A minibinder against a DUF327 domain-containing protein

The surface this binder covers on its target, a DUF327 domain-containing protein, is mostly helical, with hydrophobic side chains interspersed among polar and charged ones. The binder is a 77-residue, three-helix protein that makes most of its contacts through its second helix. All structures and binding effects here are computed, not measured.

Target sequence: MEVNKVNRTSGAKGTSKADGMTEKTTFTEILTQKRDATQIERFNQRLLDIERQGERLAEHRTVDDLNKFKRLVKDMLDETVKFGLKLEERQGFNRRGRNKIYKIIKEVDKKLLEVTDAALDKQKKNIEILALVGEIKGLLVNIYT

Starting binder sequence: SLLEGFKEFLETLMGQLKSADPSFGIAIARMNFKIVRGQLREEGLDSPEIMREVDRYQEEFLKELRRVFRERAEAQQ

Each variant makes one or more swaps in the parent, meaning the best binder so far. Swaps carry forward only when a variant becomes the new parent.

If F9→Y + L45→E were made, predicted binding would be badly compromised. In the parent, F9 on the first helix rests against target I40, and loop residue L45 against target E23 and T26. The variant cannot be placed reliably on the target. A glutamate beside target E23 may cause repulsion, though the two swaps are not separated here.

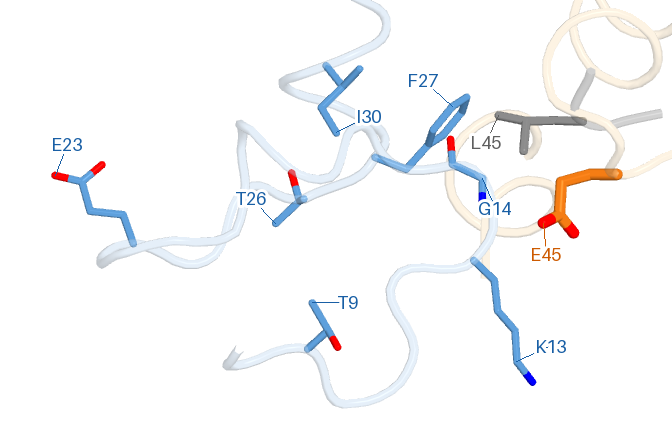
L45→E near target E23, T26, F27 and I30, with the old side chain gray, the new one orange and target residues blue. Each close-up shows one of several predicted models, with close polar atoms joined by dashes; the text counts only contacts that most of the models share.

With D21→E + G25→A, the modelled association seems to deteriorate sharply. Binder D21 sits in a loop near the like-charged target E51. Glutamate makes a backbone hydrogen bond to that residue but keeps the negative charge. Binder position 25, on the second helix, has no lasting contact either way, so the contacts leave the size of the loss unexplained.

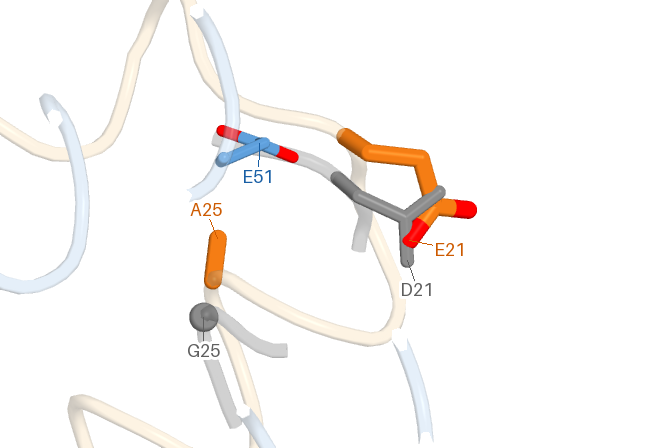
D21→E + G25→A, shown with target E51.

What L3→D + R56→E does, basically, is boost predicted binding. Binder loop residue 3 goes from grazing target T28 to grazing both K24 and T28, polar neighbours that may suit aspartate better than leucine. Position 56, on the third helix, makes no stable contact in either form. Elsewhere, binder L45 gains contact with target I30, while binder K34 loses its hydrogen bond to target T145. This variant becomes the parent.

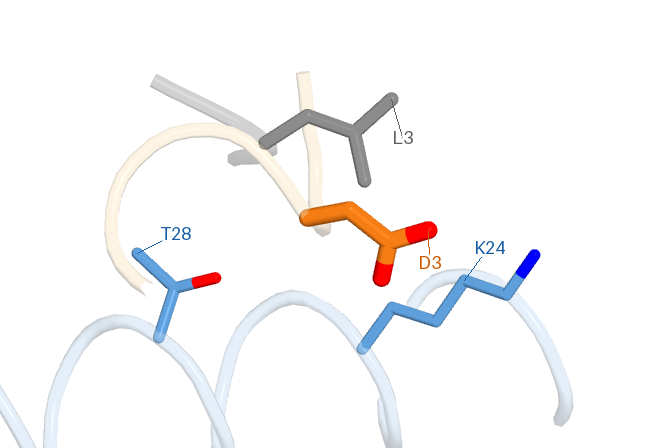
L3→D beside target K24 and T28.

If F24→Y + E53→A were made, binding would be expected to suffer greatly. Binder F24, on the second helix, nestles among target L47, E51, K137 and V141, whereas E53 on the third only brushes target K24. No dependable bound arrangement emerges. The site around F24 may have little room for a hydroxyl, although the other swap could contribute.

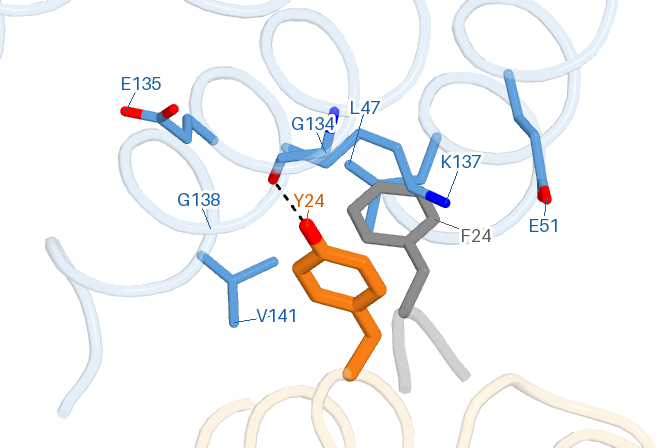
F24→Y among target L47, E51, K137 and V141.

With D21→A + I28→M + N32→W, the computed association seems to weaken drastically. Alanine removes the charge near target E51, but the other swaps alter the middle of the second helix, where I28 lies against target N44, L47 and L48, and N32 hydrogen-bonds to target N44. The variant's placement is uncertain, and tryptophan may simply be too bulky there.

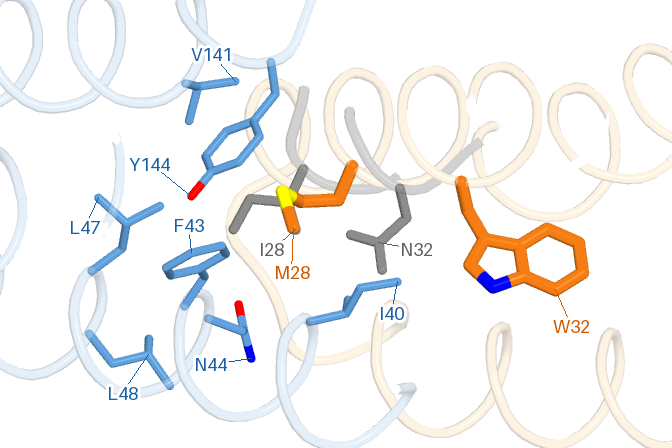
I28→M + N32→W with target I40, N44, L47, L48 and Y144.

What F9→L + E43→Q does is greatly reduce predicted binding. The parent's F9 reaches both target L31 and I40, while leucine reaches only L31. On the second helix, residue 43 touches target I30 as either glutamate or glutamine. Losing the aromatic ring's reach is the likelier cause, despite a new contact between binder L2 and target F27.

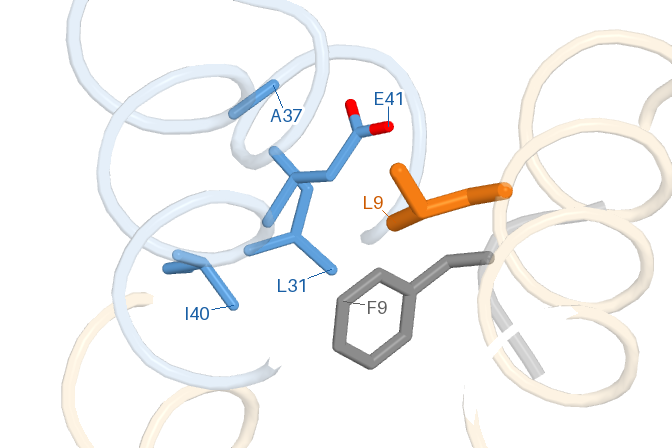
F9→L near target L31, A37, I40 and E41.

If Q16→R + A20→M were made, modelled binding would be severely compromised. On the first helix, Q16 hydrogen-bonds to target N44 and the backbone of target E41, while loop residue A20 skims target L48 and E51. The variant has no trustworthy fit. Arginine is longer than glutamine and its side chain cannot accept a hydrogen bond, so it probably cannot reproduce that arrangement.

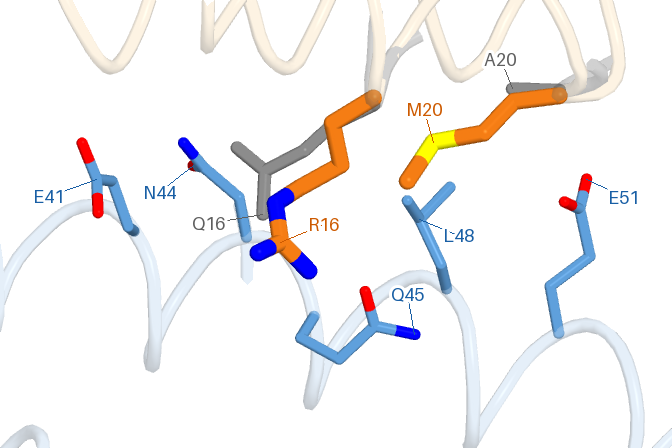
Q16→R + A20→M laid onto the parent's pose, with target E41, N44, L48 and E51.

With G5→N + F24→H + I35→V, the predicted association seems to fall off steeply. On the first helix, G5 hardly meets target T28 and T32, but on the second, F24 occupies its site by target L47 and V141, and I35 presses against target I40, F83 and Y144. The new complex is too uncertain to read. A more polar ring and a shorter side chain plausibly weaken both hydrophobic contacts.

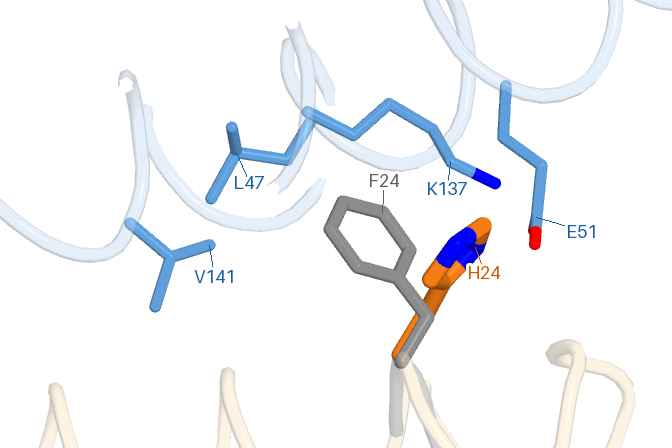
F24→H laid onto the parent's pose, with target L47, E51, K137 and V141.

What Q16→N + N32→Q + I35→Y does is cut expected binding heavily. Binder Q16 and N32 both hydrogen-bond to target N44, and the variant finds no convincing position. Both residues remain amides, but one is shorter and the other longer, which may spoil the geometry. Tyrosine could also crowd target I40, F83 and Y144.

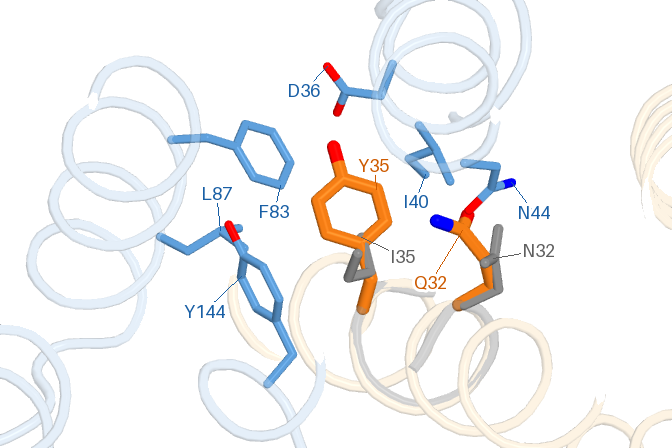
N32→Q + I35→Y laid onto the parent's pose, with target I40, N44, F83 and Y144.

If F9→Y + Q39→I + E56→R were made, binding would be predicted to improve. On the second helix, Q39 only grazes the target, whereas isoleucine settles against target L31 and D36. Binder Y9 keeps target I40 but lets go of L31, and position 56 returns to arginine, still without a lasting contact. Binder F6 and L45 lose target L31 and T26, respectively. Added hydrophobic packing at 39 is a plausible cause, though not an isolated one. This variant is the new parent.

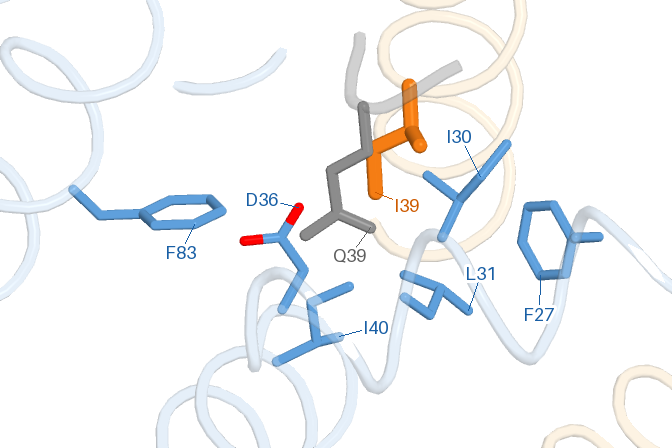
Q39→I among target F27, I30, L31 and D36.

With N32→Y, the modelled association seems to deteriorate badly. The parent's small amide hydrogen-bonds to target N44, and with tyrosine the binder cannot be placed with confidence. As this swap comes alone, it suggests that a large ring does not fit here, in keeping with the tryptophan variant.

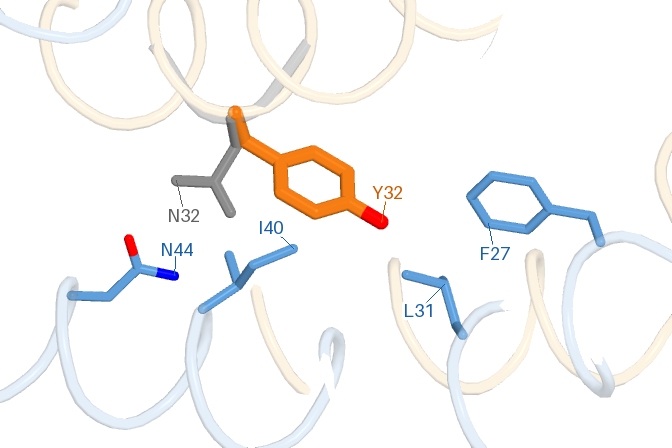
N32→Y laid onto the parent's pose, with target F27, L31, I40 and N44.

What T12→H + F24→K does is lower predicted binding by a wide margin. Binder T12, on the first helix, leans on target E41, and F24 covers target L47 and V141. No reliable complex results. Lysine might in principle pair with target E51, but it would sit near target K137 and lacks the ring's broad nonpolar face.

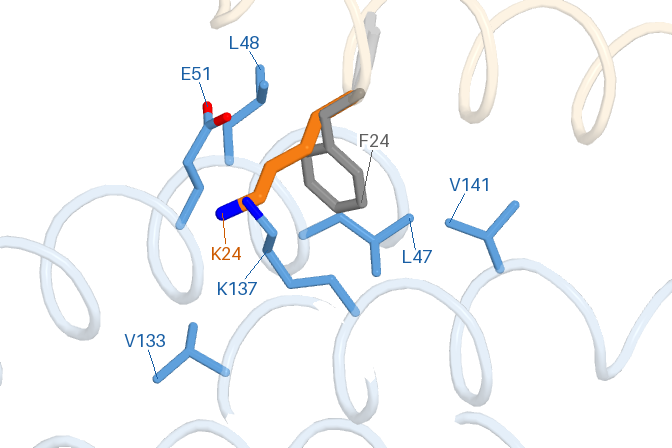
F24→K laid onto the parent's pose, with target L47, E51, K137 and V141.

If D21→S were made, computed binding would probably be improved. The parent's aspartate makes a backbone hydrogen bond to target E51 while holding a like charge beside it. Serine keeps that bond, adds one through its hydroxyl and removes the charge, which together likely explain the gain. Binder D3 also settles onto target T28, and binder I39 onto target I30. This variant takes over as parent.

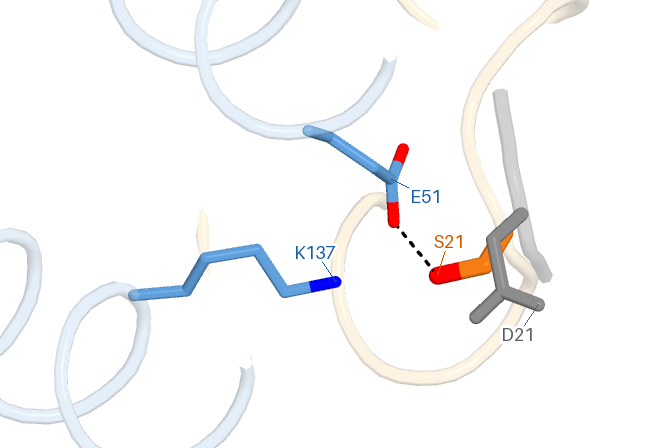
D21→S beside target E51 and K137.

With F24→E + E42→D, the predicted association seems to weaken severely. Glutamate brings a negative charge to the ring's site beside target E51. Farther along the second helix, E42 lies against target R90 and Q91 and forms a salt bridge with R90, which the shorter aspartate may struggle to reach. Either could matter, as the variant's position is unresolved.

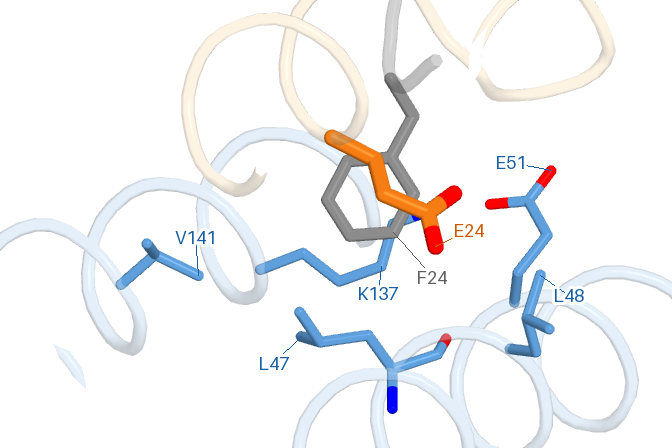
F24→E among target L47, L48, E51, K137 and V141.

What D3→E + K34→R does, basically, is leave predicted binding about as it was. Binder residue 3 loses its hydrogen bond and packing with target T28, and I39 loses target I30. On the second helix, R34 keeps lysine's contact with target T145 and adds hydrogen bonds to the backbone of target V141 and Y144. Gains and losses may cancel, and the parent stays.

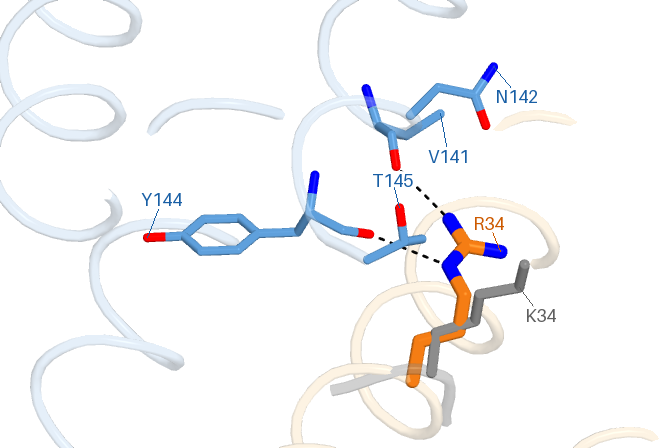
K34→R near target V141, N142, Y144 and T145.

If I35→M + E43→Y were made, modelled binding would be largely untouched. Methionine keeps isoleucine's contacts with target I40 and Y144 and extends to target F43 and F83, while tyrosine meets target I30 as glutamate does. Binder L45 gains target F27, and binder I39 loses target I30. Both swaps seem tolerated without clear benefit, so the parent is kept.

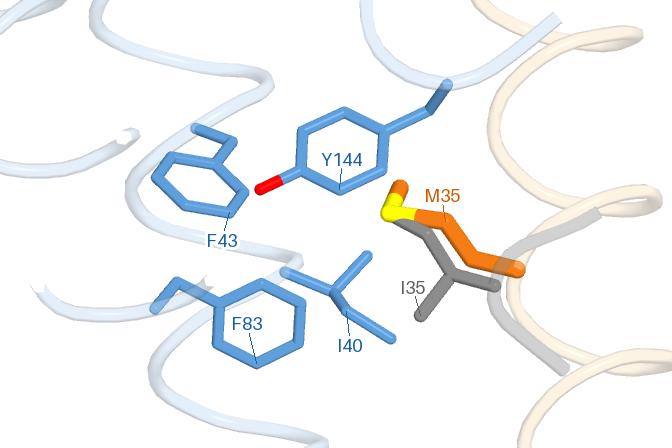
I35→M among target I40, F43, F83 and Y144.

With D3→H + Q16→S + A27→F, the computed association seems to deteriorate greatly. Histidine trades target T28 for K24, and serine gives up the hydrogen bonds to target E41 and N44, merely brushing L48. On the binder's second helix, F27 packs against target V141, which alanine scarcely reaches. The binder shifts, and its K34 leaves target T145. The lost bonds or the added bulk could be responsible.

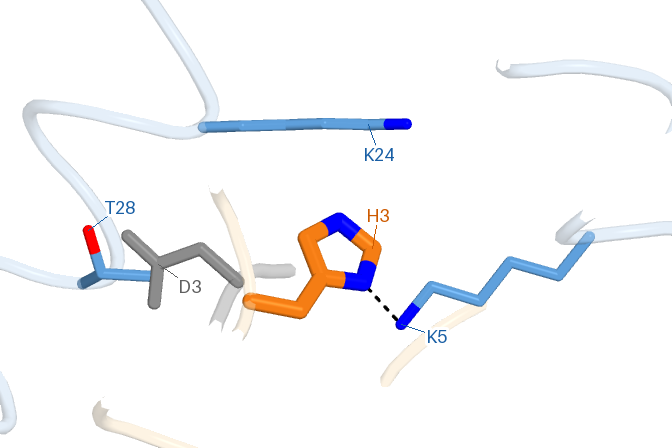
D3→H with target K5, K24 and T28, the parent laid onto the variant's pose.

The best design overall is the D21→S variant, which differs from the start by L3→D + F9→Y + D21→S + Q39→I. It is predicted to bind far better than the start, with a confidently modelled interface.

Final binder sequence: SLDEGFKEYLETLMGQLKSASPSFGIAIARMNFKIVRGILREEGLDSPEIMREVDRYQEEFLKELRRVFRERAEAQQ

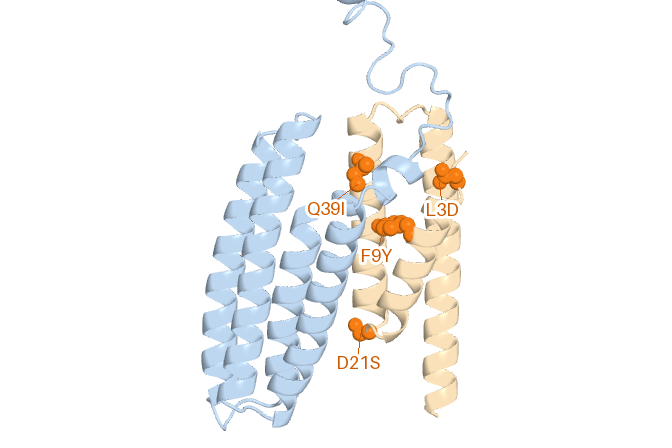
The whole final complex, with the target pale blue, the binder pale orange and side chains that differ from the start as orange spheres.

The predictions favor a hydrophobic face on the binder's second helix: F24, I28 and M31 around target L47, isoleucine or methionine at 35 against target I40 and Y144, and V36, I39 and L40 over target F27 and I30. An aromatic residue at binder position 9 extends that face. Around it, they favor well-fitted polar groups, with binder Q16 and N32 bonding to target N44, D3 to target T28, S21 to target E51 and E42 to target R90.

They argue against a negative charge beside target E51 and a large ring at binder position 32. Every variant replacing binder F24 or Q16 is also predicted to bind far worse, so both are best kept, although those swaps always come with others.